User: A binder has to cover exposed hydrophobic side chains while accommodating the charged and polar groups around them. How does that work out on Cmr5, a bacterial protein associated with the CRISPR type III-B/RAMP module?

The target sequence is: MKLDFLNGMKDPYLATTEGRGVFLSGVVLGVLAVVQTPPGSSIDAAPIYKQLNFGRMQRRDIRGHISKAAKLIDIYVKNMGRDDASGAKQEAFGGIIKCVNLAEKLKAIAAEAGEMLLTCGERDLGVDGNFVFSVAFLNAEKYFWKLFKKAEEE

The starting minibinder, 92 residues long, is: MKEFFAPSEILKGYTIRKAFFDGPYLNVQIVKDGFKYFLSAKFESIDDEEVEVEKTLMGVKFKLTLERDSEDTATLKIKVDDEPEEEIEFEL

Predicted starting complex, target first:
């Protein structure tokens, strides 16, 4: 997992353990929100989106959601093995369904984010944290691919 | 190479959806291409004069200017990088 592209953003907060943990949290939760969103629906239909308070995030709330994310990922991996799944569910998994390795990558992000946030206390995220989380969450698919360049191809 | 998705390009052409205080925190929802983005900033106090917060976040320069219009209303002005300033009137 590569975080070097964050240096190009020139944000001192993203150089801190907290800032990176918040960013990674946004990415994993945002990808799961996309997975939860039916085709033709907006991301605000996703259960994860509805459970987040974007205006007043606390680190313990994010850690709680990250803990749940690992269980959700396992559920989605299990469901990919069903051959009777509806076409709508298969389309929702469209870019992700073919790759059990993406589920393991999402779990790796969740584990690292949880570890980074473990030492940061339980304060509100503040301006830097709320913005970082929002950007990462709402653009998670694009950032997910930036995190995982194949080392053998690069 | 421009392989990463720069937040300044994400927000180009945004609009302000709403703003509100939750305690000392001003919460702002902005919209770009149908997506809601959430900002918050702590304001220590509000008086009859203009209060300004400048911050660079993820390479994006934000200037938030808050003017109190009355006991019950305020105007938030947001400038993102070199984009035209946007503003919204809201109830305190």
């Amino acid at each position: 997992m590569k975080l070097d592209f964050l240096n190009g953003m020139k944000d001192p907060y993203l150089a801190t353990t907290e800032g990176r943990g918040v960013f990674l949290s946004g990415v994993v939760l945002g990808v799961l929100a996309v997975v939860q969103t039916p085709p033709g629906s907006s991301i605000d239909a996703a259960p994860i989106y509805k459970q987040l308070n974007f205006g007043r995030m606390q680190r313990r709330d994010i850690r709680g959601h990250i803990s749940k994310a690992a269980k959700l990922i396992d559920i989605y991996v299990k469901n990919m093995g069903r051959d009777d799944a509806s076409g709508a569910k298969q389309e929702a998994f469209g870019g992700i369904i073919k790759c059990v390795n993406l589920a393991e990558k999402l779990k790796a992000i969740a584990a690292e984010a949880g570890e980074m946030l473990l030492t940061c206390g339980e304060r509100d995220l503040g301006v830097d944290g709320n913005f970082v989380f929002s950007v990462a969450f709402l653009n998670a698919e694009k950032y997910f691919w930036k995190l995982f360049k194949k080392a053998e191809e690069e | 190479m421009k392989e990463f998705f720069a937040p300044s390009e994400i927000l180009k052409g945004y609009t302000i959806r709403k703003a509100f205080f939750d305690g000392p925190y001003l919460n702002v929802q902005i919209v770009k291409d149908g997506f809601k983005y959430f900002l918050s900033a702590k304001f220590e106090s509000i008086d009859d004069e203009e209060v300004e917060v400048e911050k660079t976040l993820m390479g994006v320069k934000f200037k938030l200017t808050l003017e109190r219009d009355s006991e019950d209303t305020a105007t938030l002005k947001i400038k993102v990088d070199d984009e035209p300033e946007e503003e919204i009137e809201f109830e305190l």

Expert: The site is largely helical, with target Phe131, Val135 and Leu138 offering nonpolar surface amid charged residues such as Asp11, Asp128 and Lys142. The binder meets it with strands and loops. All structures and binding effects here, however plausible, are computed rather than measured.

User: Could F5L with K55I weaken the interaction with the target?

Expert: Unlikely; the pair is predicted to strengthen it. Binder Leu5 keeps a backbone hydrogen bond to target Tyr143 but loses the ring's packing against Lys142 and Tyr143, while Ile55 gives up a salt bridge to target Asp128. The binder shifts, bringing its Phe4, Ala6 and Pro7 against target Tyr143, Met9 and Leu14, respectively. That repacking may explain the gain, though neither substitution can be credited alone. Both carry forward in the best design so far.

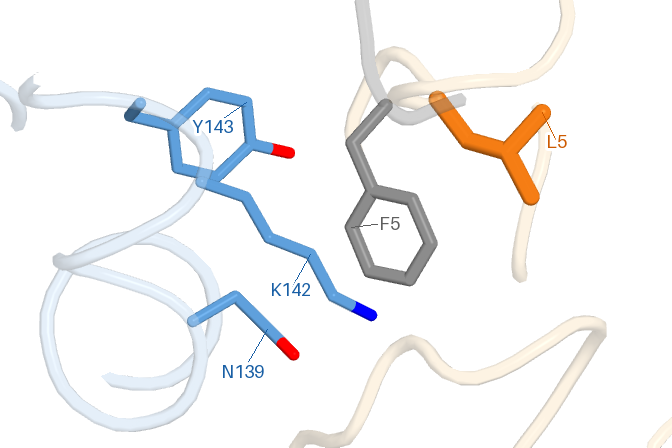
F5L near target Asn139, Lys142 and Tyr143, with the old side chain gray, the new one orange and target residues blue. Here and below, any dashes link polar atoms that lie close in one sampled model; the text follows the consensus of the predictions, so the two can differ.

User: Does the Y25R variant gain or lose affinity compared with that design?

Expert: It loses predicted affinity. Binder Tyr25 rests against target Arg56, and with arginine there, no reliable pose emerges. Two neighboring positive charges plausibly repel.

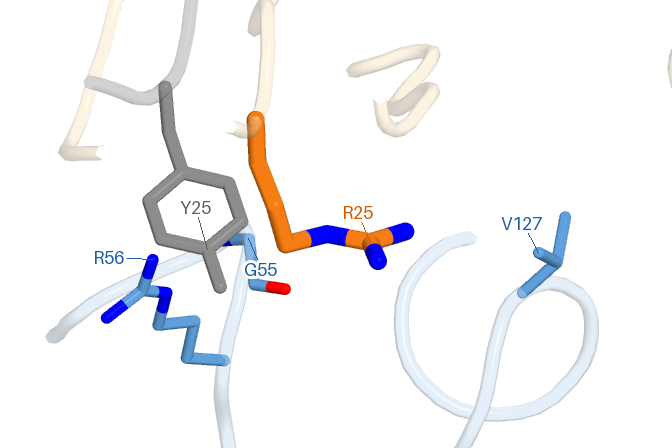
Y25R beside target Gly55, Arg56 and Val127.

User: Which direction does affinity move with L11V?

Expert: Downward, in the prediction. Leu11, in a binder loop, touches target Phe131, whereas the valine variant cannot be placed with confidence. Valine is also hydrophobic, but may be too short to reach the ring.

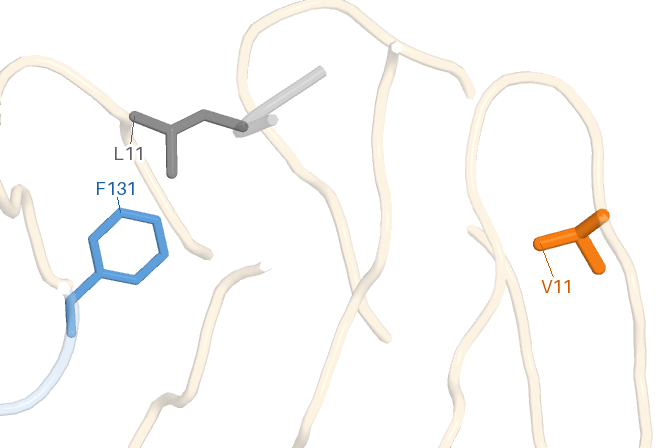
L11V laid onto the earlier pose, beside target Phe131.

User: Quick check on E3F: gain, loss, or wash?

Expert: A predicted loss. Binder loop residue Glu3 only grazes target Lys146, and phenylalanine finds no lasting partner. The pose shifts, trading the contacts recently gained by binder Phe4, Ala6 and Pro7 for others. Either that rearrangement or removing a negative charge near lysine could be responsible.

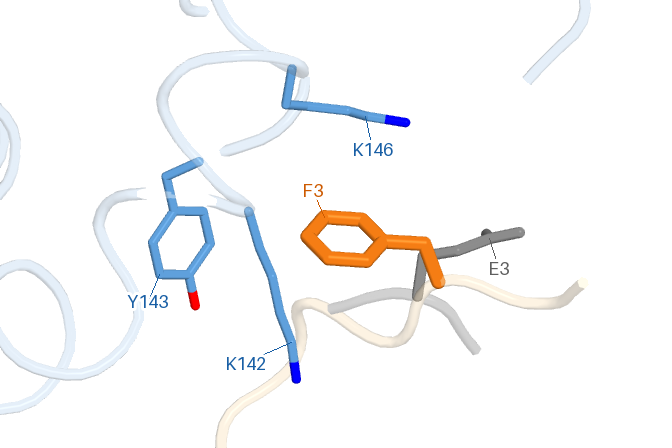
E3F near target Lys142, Tyr143 and Lys146.

User: If the D22P variant were built, would it beat the best design so far?

Expert: Probably not; it is expected to fall short. Asp22, on the binder's first strand, hydrogen-bonds to target Asn53, and proline loses that contact. Lacking a backbone NH, proline may also disturb the strand.

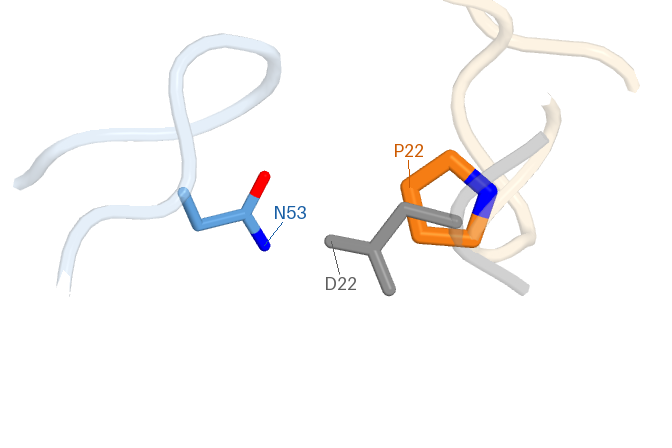
D22P beside target Asn53.

User: Could L11V with F38Q weaken the interaction?

Expert: Yes, the predicted weakening is large, and the pose becomes uncertain. Besides binder Leu11's contact with target Phe131, this puts at risk third-strand Phe38, which lies against target Phe54, Ser134 and Leu138. Since L11V alone does less harm, exchanging that ring for a polar amide probably adds to the damage.

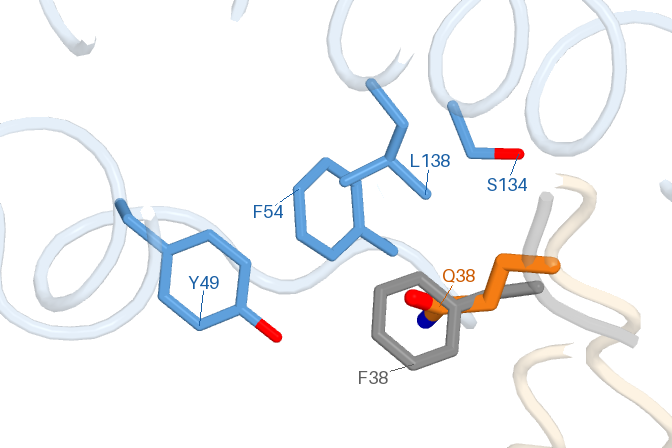
F38Q among target Tyr49, Phe54, Ser134 and Leu138.

User: Explain whether D33I with F35R gains or loses affinity.

Expert: It loses affinity in the model. Binder loop position 33 has no persistent target contact either way. Third-strand Phe35 packs against target Asn139, Lys142 and Tyr143, while Arg35 instead hydrogen-bonds to the Leu138 backbone in a shifted pose. Lost packing is a reasonable suspect, but the two substitutions aren't separated.

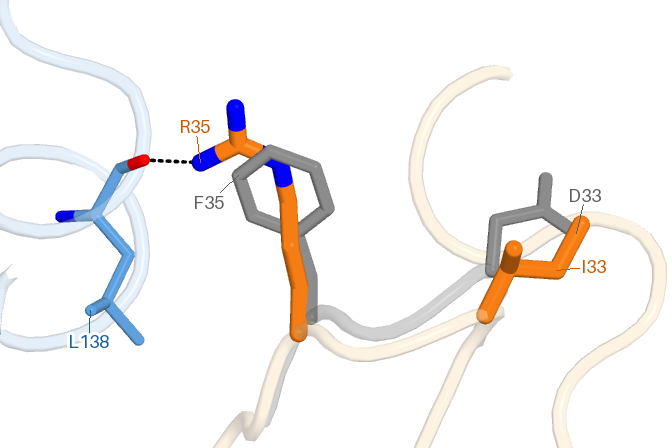
F35R and D33I with target Leu138, the old binder laid onto the new pose.

User: Which way does affinity move with K36M and L57H?

Expert: Sharply downward, as computed. Binder Lys36, on strand three, touches target Leu138 and makes a backbone hydrogen bond to Asn139. Leu57, on strand four, covers target Val127, Asp128 and Phe131. The variant has no dependable pose. Histidine may be too polar for that patch, although Met36 could contribute.

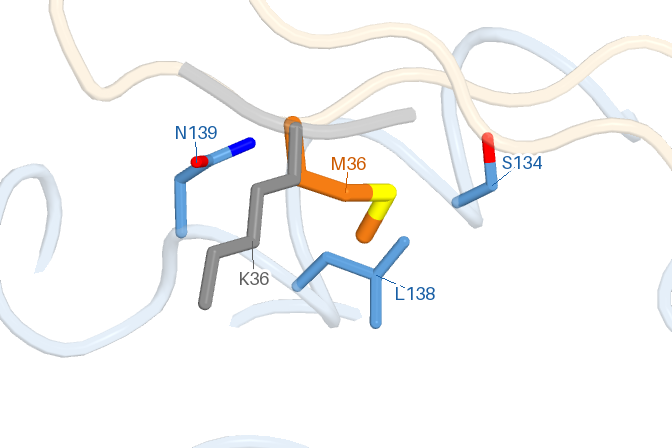
K36M laid onto the earlier pose, near target Ser134, Leu138 and Asn139.

User: And K36Y with L57W: gain, loss, or wash?

Expert: A modelled loss, milder than the previous pair's. The same contacts are at stake, and placement is again uncertain. Large aromatics might preserve some hydrophobic character yet fit poorly, but neither position can be blamed alone.

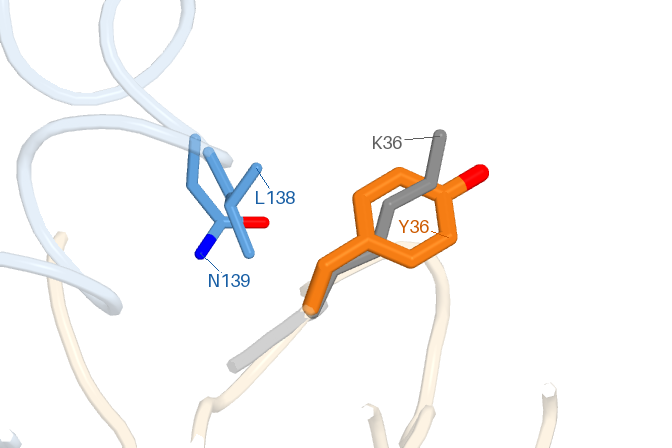
K36Y laid onto the earlier pose, near target Leu138 and Asn139.

User: Would a Q29I variant bind better than the best design so far?

Expert: Probably not; it is predicted to bind less well. Gln29, on the binder's second strand, only brushes target Leu138, yet isoleucine leaves the binding arrangement unresolved. So faint a contact doesn't explain the result.

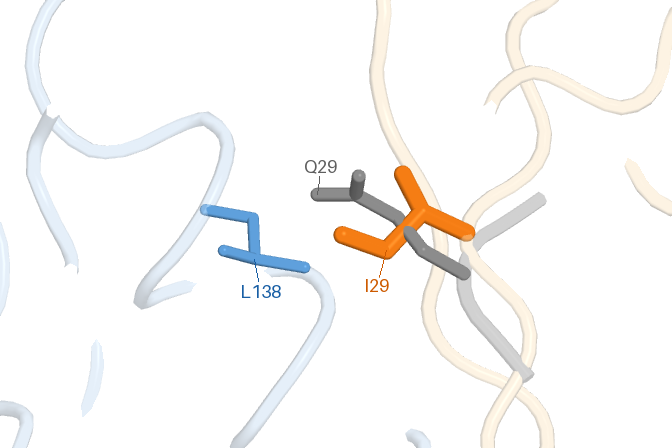
Q29I beside target Leu138.

User: Could L5D weaken the interaction?

Expert: Yes, weaker binding is expected. Binder Leu5 hydrogen-bonds to target Tyr143 through its backbone, which aspartate could in principle also do, but no convincing pose appears. The charge may change how the loop sits.

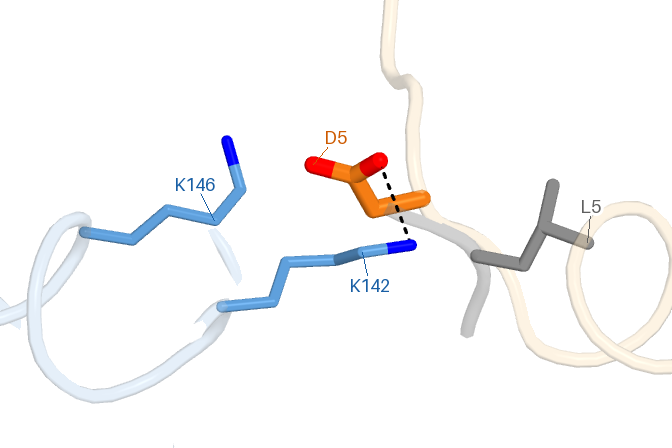
L5D near target Lys142 and Lys146.

User: Does P7L gain or lose affinity against the best design so far?

Expert: It gains a great deal of predicted affinity. Binder Pro7 touches target Leu14, Phe131, Val132 and Val135. Leucine exchanges Val132 for Met9 and adds a backbone hydrogen bond to target Asp11. Binder Leu5 now pairs its backbone with that of target Lys10, releasing Tyr143, and binder Phe4 leaves Tyr143 and Lys146. Leucine offers both a flexible hydrophobic side chain and the backbone NH that proline lacks, which probably lets the loop settle along the target. P7L carries forward.

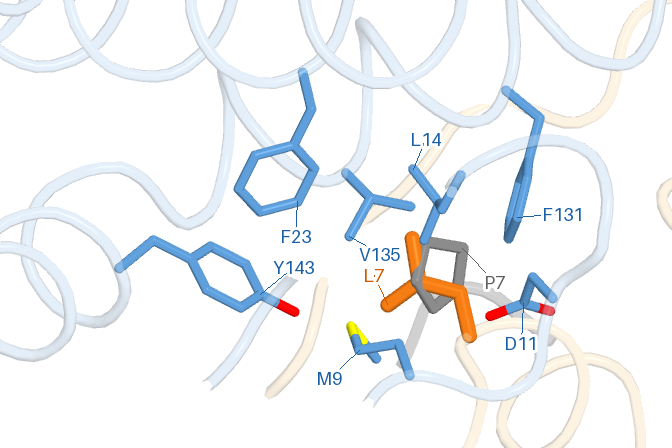
P7L among target Met9, Asp11, Leu14, Phe131 and Val135.

User: From there, which direction does affinity move with Y37K?

Expert: Far downward, by prediction. Tyr37, on the binder's third strand, lies over target Phe131 and Val135, and the lysine variant has no trustworthy placement. Burying a charge against those nonpolar side chains would likely be costly.

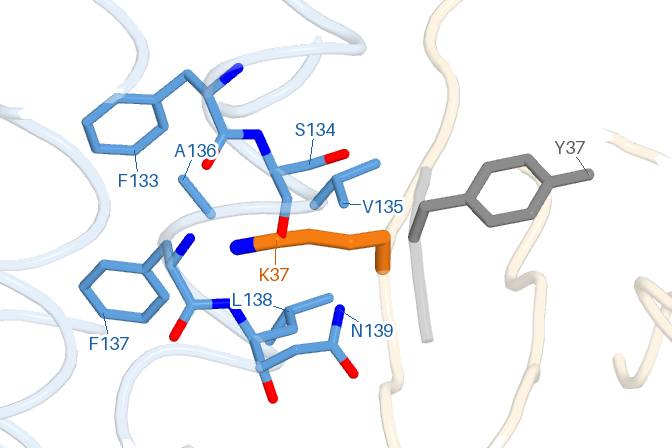
Y37K laid onto the earlier pose, near target Ser134, Val135 and Leu138.

User: Quick check on L5Y with Y25L: gain, loss, or wash?

Expert: A large computed loss. Binder Tyr5 retains the backbone bond to target Lys10. On strand two, Leu25 still touches target Arg56 but lacks tyrosine's contact with Gly55. A flat ring may suit that target loop better, though this small change neither explains the size of the loss nor singles out one substitution.

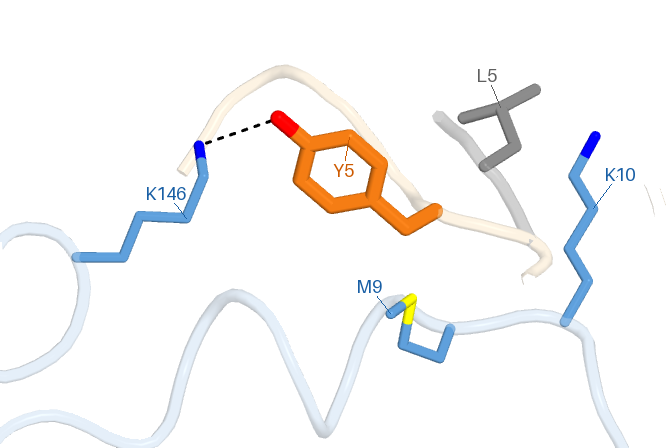
L5Y near target Met9, Lys10 and Lys146.

User: Assuming M58Y were built, would it beat the best design so far?

Expert: Probably not; it is predicted to fall far short. Binder loop residue Met58 nestles among target Asp11, Tyr13, Asp128, Phe131 and Val132. Tyrosine hydrogen-bonds to Asp11 but packs only there and on Phe131. Binder Leu5 and Leu7 also lose their backbone bonds to the target, suggesting that the rigid ring displaces their loop where flexible methionine fits alongside it.

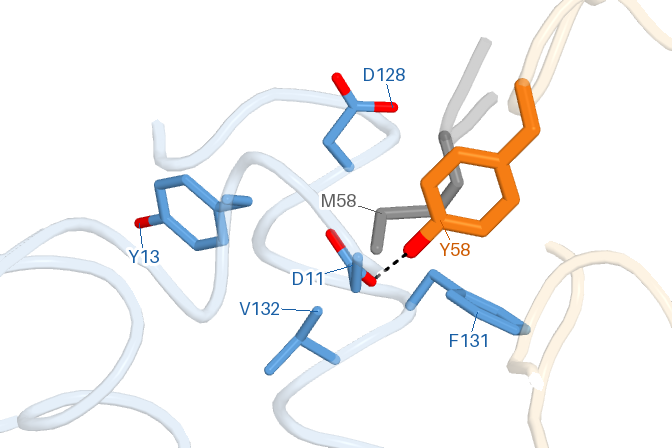
M58Y among target Asp11, Tyr13, Asp128, Phe131 and Val132.

User: Could Y37Q weaken the interaction?

Expert: Yes, and greatly, in the model. Binder Gln37 still reaches target Phe131 but not Val135, and binder Leu7 and Ile10 lose their hold on Phe131. Since neutral glutamine and charged lysine both fare badly, the aromatic ring's broad surface is probably what matters.

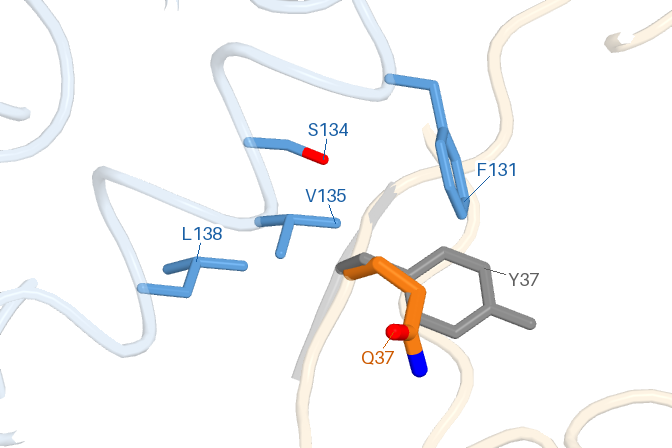
Y37Q near target Phe131, Ser134, Val135 and Leu138.

User: Explain whether the L11Y variant gains or loses affinity.

Expert: It is predicted to lose heavily. Binder Leu11's contact with target Phe131 gives way to an uncertain pose. With smaller valine also unfavorable, this position seems to need leucine's size and shape.

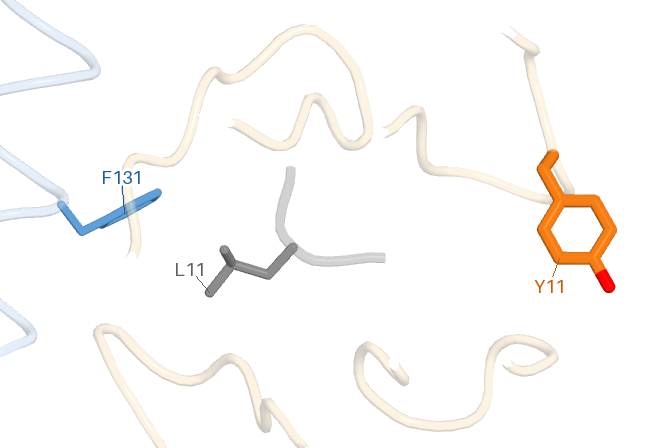
L11Y laid onto the earlier pose, beside target Phe131.

User: Which way does affinity move with F35L?

Expert: Upward, according to the prediction. Binder Leu35 keeps the packing against target Asn139 and Lys142 but lets go of Tyr143. Other contacts also disappear, including binder Gly34's backbone bond to Lys142, so the contacts don't account for the gain. A smaller hydrophobic side chain may simply fit more comfortably. F35L is kept.

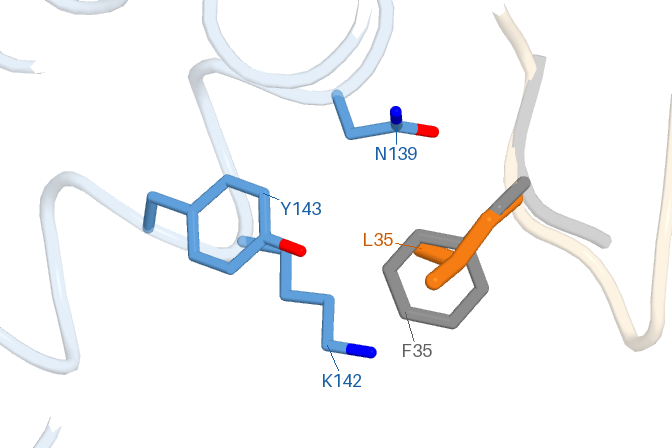
F35L near target Asn139, Lys142 and Tyr143.

User: Which design is best overall?

Expert: The one combining F5L, K55I, P7L and F35L. It has a confidently modelled interface and is predicted to bind far better than the start.

Its sequence is: MKEFLALSEILKGYTIRKAFFDGPYLNVQIVKDGLKYFLSAKFESIDDEEVEVEITLMGVKFKLTLERDSEDTATLKIKVDDEPEEEIEFEL

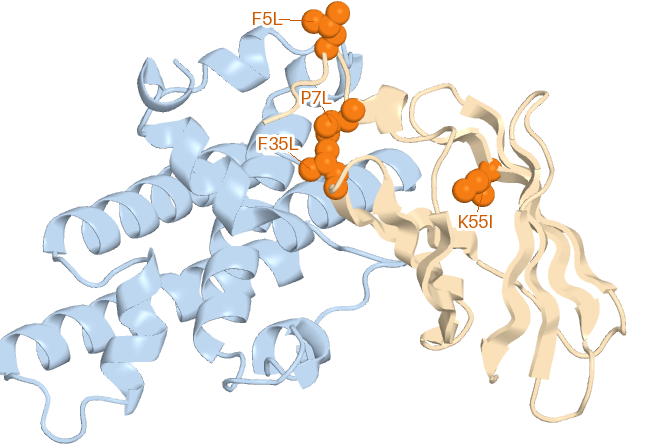
The whole final complex, with the target pale blue, the binder pale orange and side chains that differ from the start as orange spheres.

User: What does this target want from a binder?

Expert: The predictions favor a closely fitted hydrophobic cover for target Phe131, built from binder Leu7, Ile10, Leu11, Tyr37, Leu57 and Met58, with Leu7 and Tyr37 extending over Val135. They prefer leucine at 7 and 11, an aromatic ring at 37 and flexible methionine at 58.

Around that center, they favor binder Leu35 against target Asn139 and Lys142, Tyr25 against target Gly55 and Arg56, and probably Phe38 against target Phe54 and Leu138. Backbone hydrogen bonds appear to secure the arrangement, linking the binder's first loop to target Lys10 and Asp11, and its third strand to Ser134 and Asn139.

They disfavor lysine or glutamine at binder position 37, valine or tyrosine at 11, tyrosine at 58, arginine at 25, and proline at 7 or 22. Even lightly engaged positions call for care, since E3F, L5D and Q29I each lower predicted affinity.